Student: The target is the peptidyl-lysine N-acetyltransferase YjaB from Mucispirillum: MNISVNMQTGNYINYMIQRYIQSDYSPLIEIWKQSVIHTHDFLSKEDYELILSKLPEYFSSVDMYVYRKESRIAAFMGVSGNKMEMLFCHPDYIRQGIGSSMVKYAVQFLNIKYIDVNEQNNKAVEFYKSQGFIVIGRQAHDAFGYNMLHLMYSE

The starting binder is a nanobody, numbered sequentially along its chain: QVQLVESGGGLVQAGGSLRLSCAASGRTNLIFAMGWFRQAPGKEREFVAVVRVGSGRTDYAHSVKGRFTISRDNAKNTVYLQMNSLKPEDTAVYYCAVSLIFNRDKGFDYWGQGTQVTVSS

Structure prediction before any mutation:
Amino acid sequence: MNISVNMQTGNYINYMIQRYIQSDYSPLIEIWKQSVIHTHDFLSKEDYELILSKLPEYFSSVDMYVYRKESRIAAFMGVSGNKMEMLFCHPDYIRQGIGSSMVKYAVQFLNIKYIDVNEQNNKAVEFYKSQGFIVIGRQAHDAFGYNMLHLMYSE
Amino acid sequence: QVQLVESGGGLVQAGGSLRLSCAASGRTNLIFAMGWFRQAPGKEREFVAVVRVGSGRTDYAHSVKGRFTISRDNAKNTVYLQMNSLKPEDTAVYYCAVSLIFNRDKGFDYWGQGTQVTVSS
Repeated sequence: MNISVNMQTGNYINYMIQRYIQSDYSPLIEIWKQSVIHTHDFLSKEDYELILSKLPEYFSSVDMYVYRKESRIAAFMGVSGNKMEMLFCHPDYIRQGIGSSMVKYAVQFLNIKYIDVNEQNNKAVEFYKSQGFIVIGRQAHDAFGYNMLHLMYSE
Repeated sequence: QVQLVESGGGLVQAGGSLRLSCAASGRTNLIFAMGWFRQAPGKEREFVAVVRVGSGRTDYAHSVKGRFTISRDNAKNTVYLQMNSLKPEDTAVYYCAVSLIFNRDKGFDYWGQGTQVTVSS
């Protein structure tokens, strides 16, 4: 892990995490495709193709950050205000602490407080709880019939 | 952001029909799903129906299945709720809602102001 840290407060400056640039677009699309294949949320072909066709516009609607490892992009996140709108990690880079590094960066440097997670996505729920988020609310019945959990950073 | 305006509510006798409409404006090209919810006085807001834009697949609350039909005009950013065989227990404020792209892990992001439906016995 190549991390440059500010040791005064336990804060981390991770030089691997950078603002998105236009040349990152194709790698990010590939990460999205690989992540969707590995999730438990099954999309119909039509729903998948719709989302894919709209990713460029959606990426432009939030503040995007990437995690670069060895000239590759291993993960990306999108934020808006104090809410993390998305976080994706390439399957080849899972369980290397990259997701945790992205969340720590978002909380410490981007002032992120909130994230919504599908209740069915147990791995994501447990991950964000392990990062100091607590459930503060629930919305019944998302677009697929599952509850959505509202999480807030509490630490 | 997306703005939503409902219309078509009103007073109707039990057994009657109403058709609700919801026009979306703003960043409508990011819509993944459109739906209807309702809230009766003193009760929590409850799900009624949803349609997914890509697949066209629909889902309904058990209490309205077979009586209500959600549909969408693909050329317009408008969703409809055809309500047939209305009952007094369908009395509520009906809200249109939209879910944006990446909503598989999120609920509905934008909500309309609501339209009143009153079903008299």

Where do they meet?

Tutor: The nanobody's CDR loops cover a helical stretch of the target, including Asp47, Leu50, Ile51, Lys54 and Glu57, and the target loop from His141 to Phe144. CDR3 also reaches Glu85 and Asn118 on the target's strands. All structures and binding effects here are computed, and none has been tested experimentally.

Student: The first step is G54M+I101V. What do those binder residues touch?

Tutor: Gly54 in CDR2 grazes the target's Glu46, Asp47 and Leu50, while Ile101 in CDR3 rests against its Leu50, Ile51 and Lys54. The pair underperforms badly in silico, with no reliable binding pose. Methionine may crowd a spot suited to glycine, but this step cannot separate the mutations.

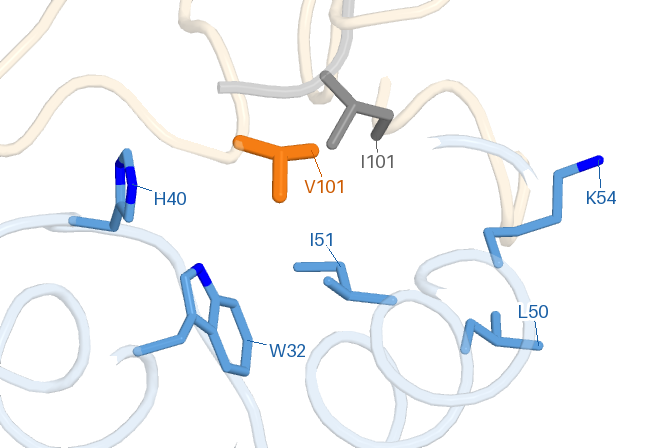
I101V near the target's Leu50, Ile51 and Lys54, with the old side chain gray, the new one orange and target residues blue. Each close-up shows one of several predicted models, with close polar atoms joined by dashes; the text goes by what most predictions agree on, which may be fewer bonds.

Student: What about I101E+F108L?

Tutor: Besides Ile101, this replaces CDR3's Phe108, which contacts the target's Asp142 and Ala143 and hydrogen-bonds through its backbone to Gln139. The calculation strongly disfavors it, and the pose is uncertain. A charge beside the target's nonpolar Leu50 and Ile51 could be costly, as could losing the ring.

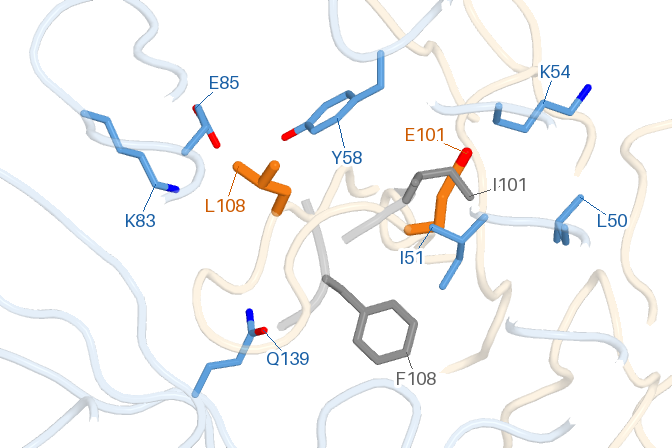
I101E+F108L laid onto the baseline pose, near the target's Leu50, Ile51, Lys54 and Gln139.

Student: And A33F+G54P?

Tutor: Ala33 in CDR1 only brushes the target's Ala143, and Gly54 again lies lightly against the helix. This is a far poorer predicted binder, with no convincing placement. Phenylalanine may not fit, or proline may restrict the backbone of CDR2.

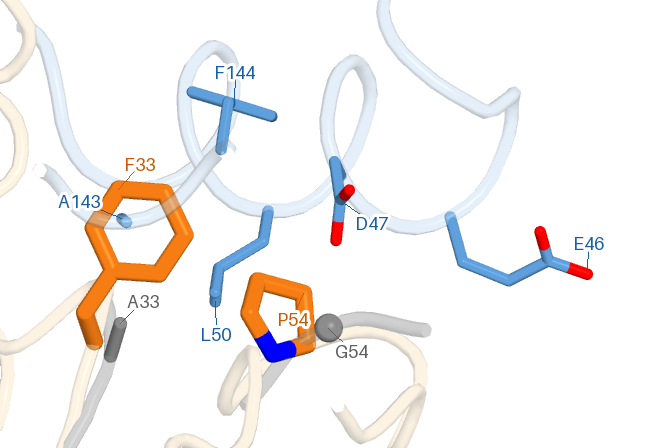
A33F+G54P laid onto the baseline pose, near the target's Glu46, Asp47, Leu50 and Ala143.

Student: How does V53M+R104S do?

Tutor: Val53 in CDR2 touches the target's Leu50, and Arg104 in CDR3 lies against its Phe88 and Phe144. The variant underperforms in silico. Met53 finds no lasting contact, and Ser104 merely skims the target's His40, Asp142 and Phe144. Both positions lose packing, so either could be responsible.

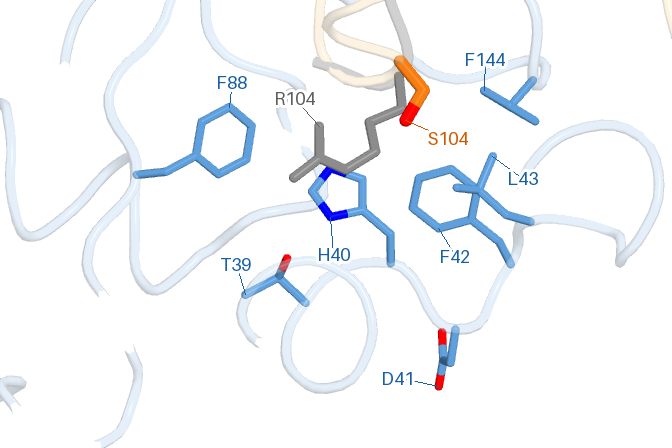
R104S with the target's His40, Phe88 and Phe144.

Student: What happens with R27V+G54T?

Tutor: Arg27 in CDR1 has glancing contact with the target's Glu57, Ser60 and Ser61, and Gly54 sits by its Asp47. The pair is heavily disfavored by the calculation and yields no dependable pose. Each Gly54 replacement so far has fared this way, suggesting a need for glycine's size or flexibility, though each came with another mutation.

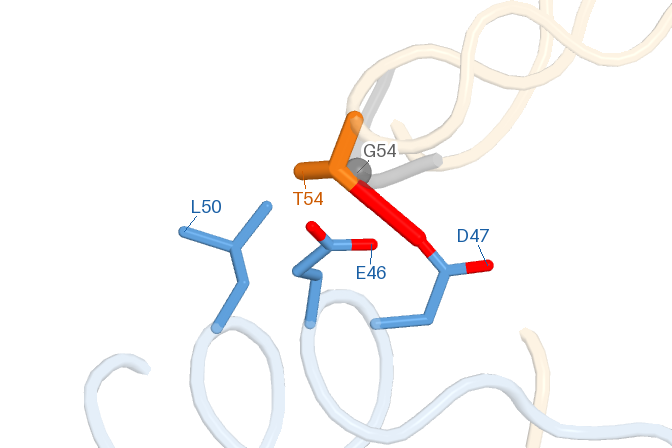
G54T beside the target's Glu46, Asp47 and Leu50.

Student: Next is S55Y alone.

Tutor: Ser55 in CDR2 hydrogen-bonds to the target's Asp47 through both backbone and side chain. Tyrosine makes a poorer predicted binder, whose position on the target is unresolved. Its hydroxyl probably sits too far out to replace serine's.

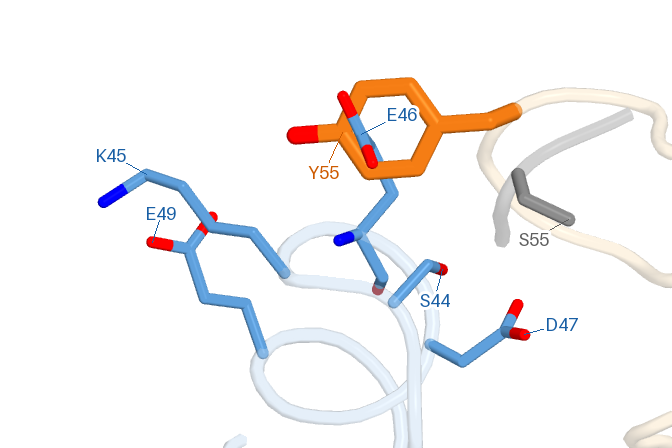
S55Y laid onto the baseline pose, near the target's Ser44, Glu46 and Asp47.

Student: What does I101V do by itself?

Tutor: It trims one carbon from the side chain against the target's Leu50, Ile51 and Lys54. This outperforms the start in silico and becomes the baseline. Val101 only lightly touches the target's Ile51, Ala143 and Phe144, but its neighbors shift. The binder's Asn103 meets the target's Phe88, Arg104 reaches its Asn121, and Asp105 gains a hydrogen bond to its Asn118 backbone, while Phe102 leaves the target's Trp32 and Leu55. Valine may let CDR3 settle differently. This also points to Met54 as the first step's problem.

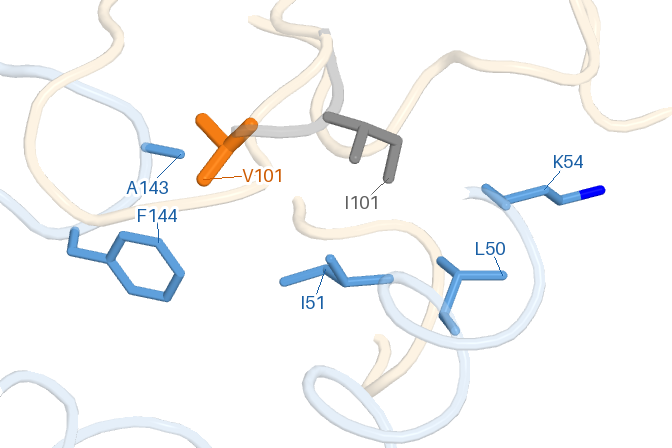
I101V among the target's Leu50, Ile51, Lys54, Ala143 and Phe144.

Student: On that baseline, what about N29D+R104Y?

Tutor: Asn29 in CDR1 hydrogen-bonds to the target's Glu57 and, through its backbone, to Lys54. Arg104 now lies along the target's Thr39, His40, Phe42 and Asn121, hydrogen-bonding to His40, Asn118 and Asn121. The calculation favors the pair, so both join I101V in the baseline. Asp29 forms a salt bridge with the target's Lys54, and Tyr104 nestles against its Leu43, Ile51 and Phe144. Val101 also gains contact with the target's Leu50 and Lys54. Charge pairing and aromatic packing could both help, but their shares are unknown.

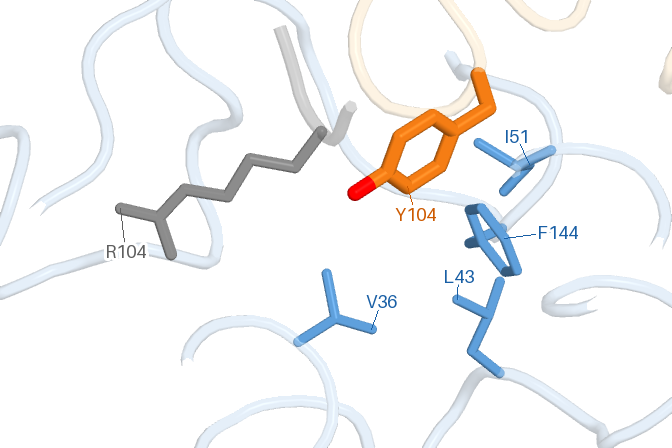
R104Y with the target's Val36, Leu43, Ile51 and Phe144, the old binder laid onto the new pose.

Student: Then comes L30Y+S55N.

Tutor: Leu30 in CDR1 leans on the target's Lys54, and Ser55 still holds its Asp47. The result is a poorer predicted binder. Tyr30 touches and hydrogen-bonds to the target's Glu57, while the binder's Arg27 loses its salt bridge there. Asn55 trades the target's Asp47 for a hydrogen bond to Ser44 and contact with Glu46. The new interactions apparently do not repay the lost ones.

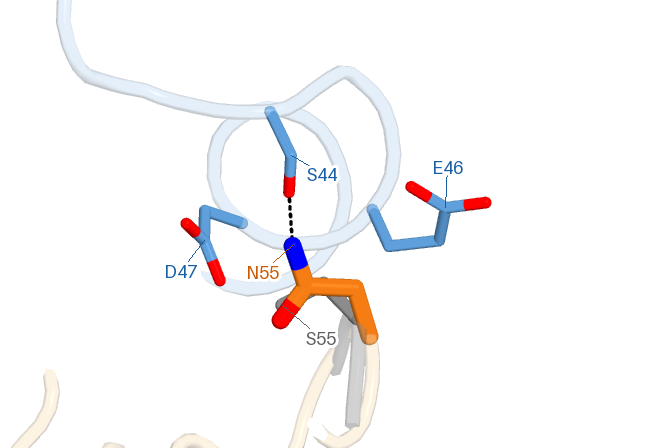
S55N near the target's Ser44, Glu46 and Asp47.

Student: What if Ser55 becomes nonpolar, with S55L?

Tutor: That removes the hydroxyl bonded to the target's Asp47, and the design underperforms in silico. Leu55 rests against the target's Glu46 instead, and the backbone bond to Asp47 is gone too. As a lone mutation, it supports the idea that this acidic spot suits a small hydrogen-bond donor.

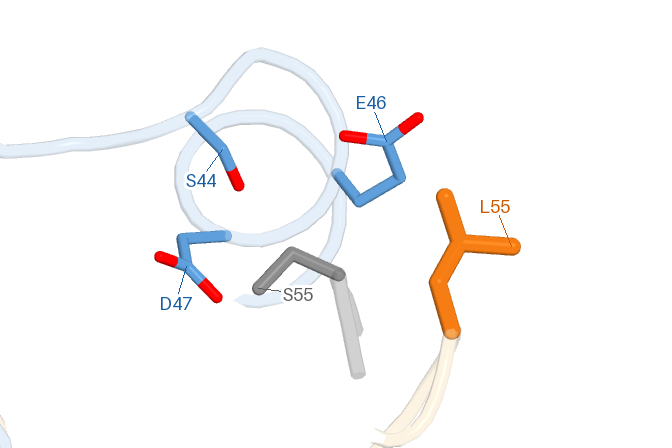
S55L near the target's Ser44, Glu46 and Asp47.

Student: How about R52H?

Tutor: Arg52 in CDR2 forms a salt bridge with the target's Asp47 and lies against its Phe144. Histidine comes out about level in the calculation, so the baseline keeps arginine. His52 hydrogen-bonds to the target's Asp47 and Ala143 backbone and touches Ala143 and Phe144, though Ser55 loses its side-chain bond. Gains and losses may cancel, and the salt bridge itself seems replaceable.

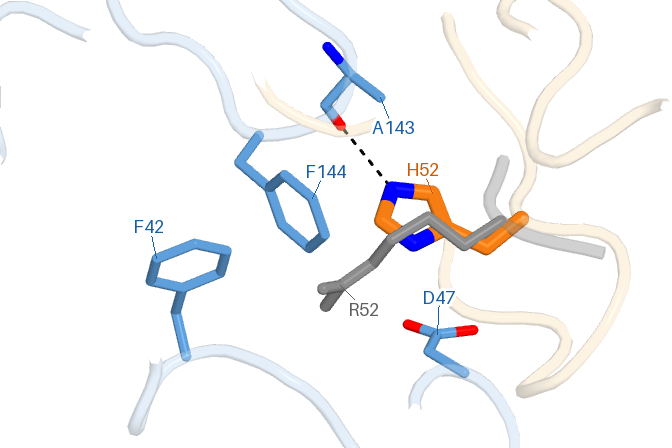
R52H with the target's Asp47, Ala143 and Phe144.

Student: And F32D?

Tutor: Phe32 in CDR1 spans the target's helix and loop, touching Asp47, Ile51, Ala143 and Phe144. Aspartate gives a much poorer predicted binder with no trustworthy pose. The likely cost is losing a large nonpolar ring, perhaps compounded by placing a negative charge beside the target's Asp47.

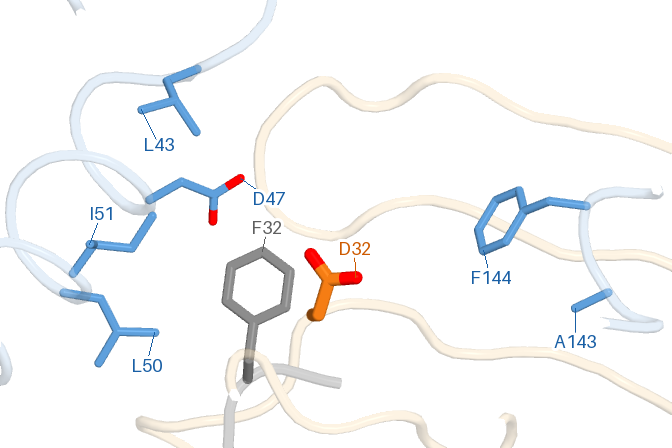
F32D among the target's Asp47, Ile51, Ala143 and Phe144.

Student: What does D29P do?

Tutor: It replaces the binder aspartate paired with the target's Lys54. The calculation disfavors it. Pro29 hardly reaches that lysine, which suggests the salt bridge is useful, although proline may also distort CDR1.

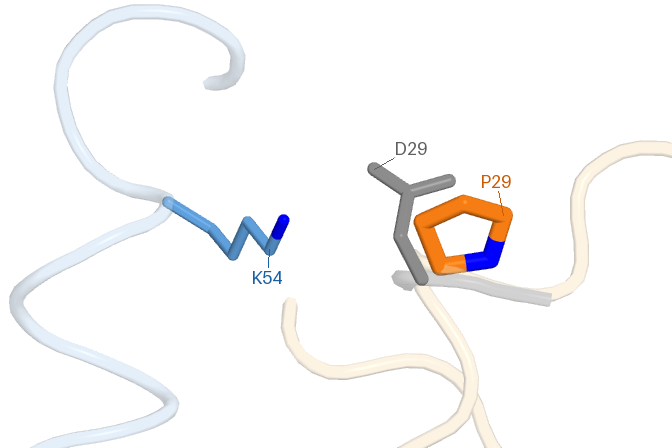
D29P beside the target's Lys54.

Student: What about V50I+S55Y?

Tutor: Val50 in CDR2 just grazes the target's Ala143, and Ser55 bonds to its Asp47. Together the mutations underperform in silico. Ile50 fits more closely against the target's Ala143, but the binder's Phe108 loses contact there. Tyr55 lies against the target's Glu46 without the Asp47 bonds. Given the earlier S55Y result, tyrosine is the likelier cause.

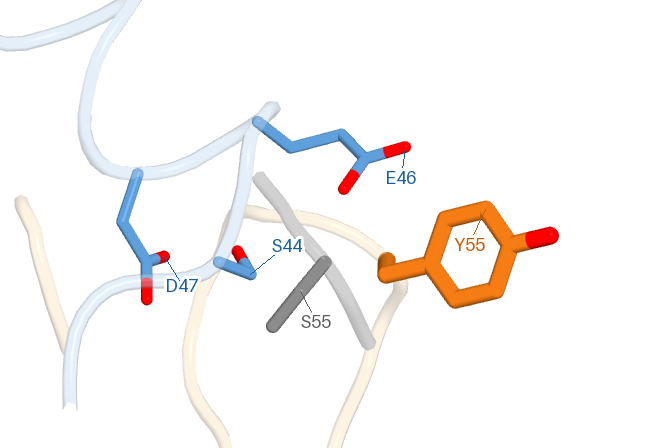
S55Y near the target's Ser44, Glu46 and Asp47.

Student: How does Y104T fare?

Tutor: Tyr104 fills the space by the target's Leu43, Ile51 and Phe144. With threonine, the design is a far poorer predicted binder. Thr104 retains only Ile51 of those partners. The binder's Phe102 also leaves the target's Lys54, and Asp105 loses its backbone bond to the target's Asn118. The ring probably both covers the nonpolar patch and steadies CDR3.

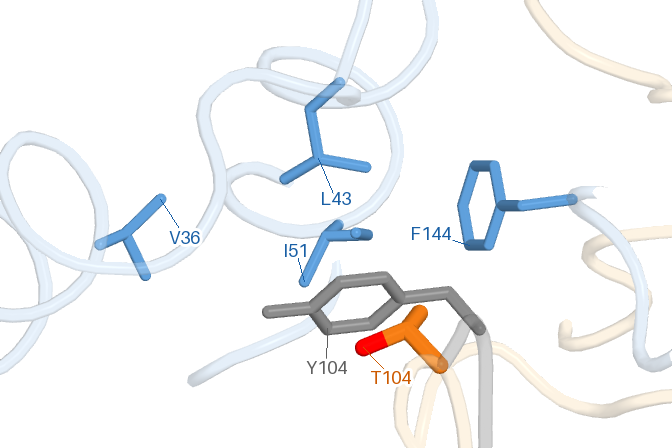
Y104T with the target's Val36, Leu43, Ile51 and Phe144.

Student: What about an uncharged replacement, F32N?

Tutor: Again the ring against the target's Asp47, Ile51, Ala143 and Phe144 is removed. The calculation strongly disfavors this too. Asn32 makes only faint contact with the target's Leu50, Ile51, Ala143 and Phe144, and new hydrogen bonds from the binder's Gly54 and Asp105 do not compensate. So lost packing, more than charge, likely explains both Phe32 results.

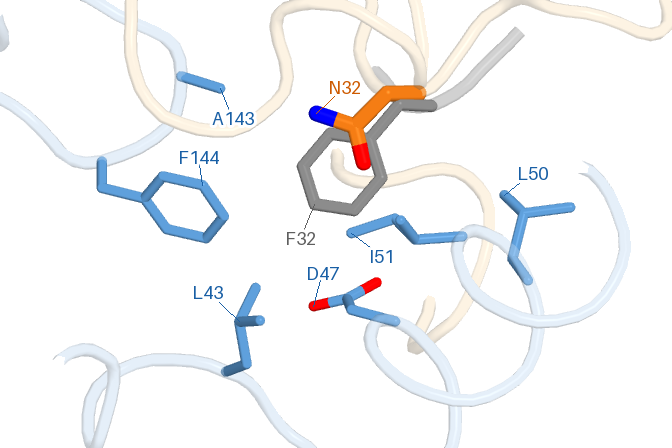
F32N among the target's Leu50, Ile51, Ala143 and Phe144.

Student: And R27Y+D59H?

Tutor: Arg27 now forms a salt bridge with the target's Glu57, despite lying near the like-charged Lys54. Asp59 in CDR2 only skirts the target's His141 and Gly145. The pair underperforms in silico. Tyr27 has no stable contact, while His59 touches the same residues just as lightly. The lost salt bridge is a plausible cause, though neither mutation is isolated.

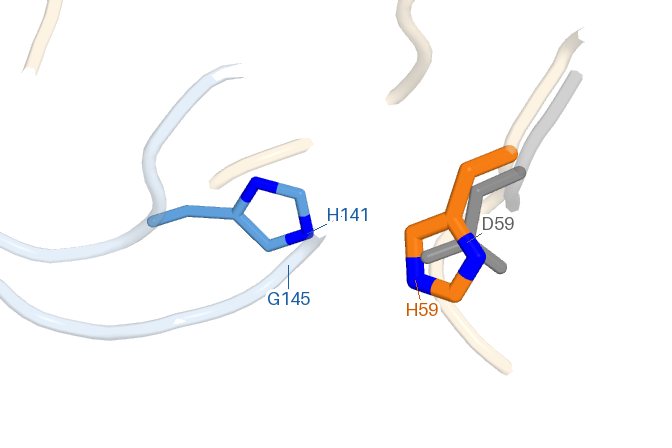
D59H near the target's His141 and Gly145.

Student: Which design comes out best overall?

Tutor: The one carrying N29D+I101V+R104Y. It is a much better predicted binder than the start, although its modeled interface is only moderately confident. Its sequence is: QVQLVESGGGLVQAGGSLRLSCAASGRTDLIFAMGWFRQAPGKEREFVAVVRVGSGRTDYAHSVKGRFTISRDNAKNTVYLQMNSLKPEDTAVYYCAVSLVFNYDKGFDYWGQGTQVTVSS

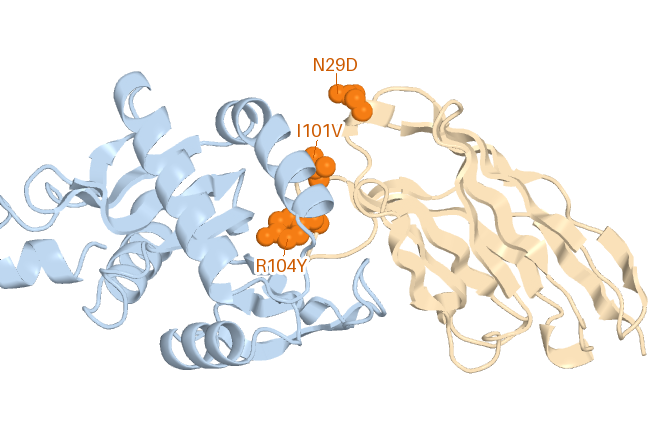
The final complex, with the target pale blue, the binder pale orange and side chains that differ from the start as orange spheres.

Student: So what does this target want from a binder?

Tutor: The predictions favor large aromatic side chains on the nonpolar surface around the target's Ile51 and Phe144. The binder's Phe32 and Tyr104 fill that role, and small polar replacements at either are very costly. Nearby, at binder position 101, valine is preferred to isoleucine.

Around that core, they favor matched polar partners: the binder's small Ser55 and a donor such as arginine or histidine at position 52 for the target's Asp47, Asp29 for the target's Lys54, and, less certainly, Arg27 for its Glu57. The binder's Phe102 against the helix, Phe108 against the loop, and framework Phe37 and Phe47 against the target's His141 add packing, though none is varied alone.

The predictions argue against larger side chains at binder position 55 and proline at 29. On the weaker evidence of paired mutations, it also seems best to avoid a negative charge at 101 and to leave the binder's Gly54 unchanged.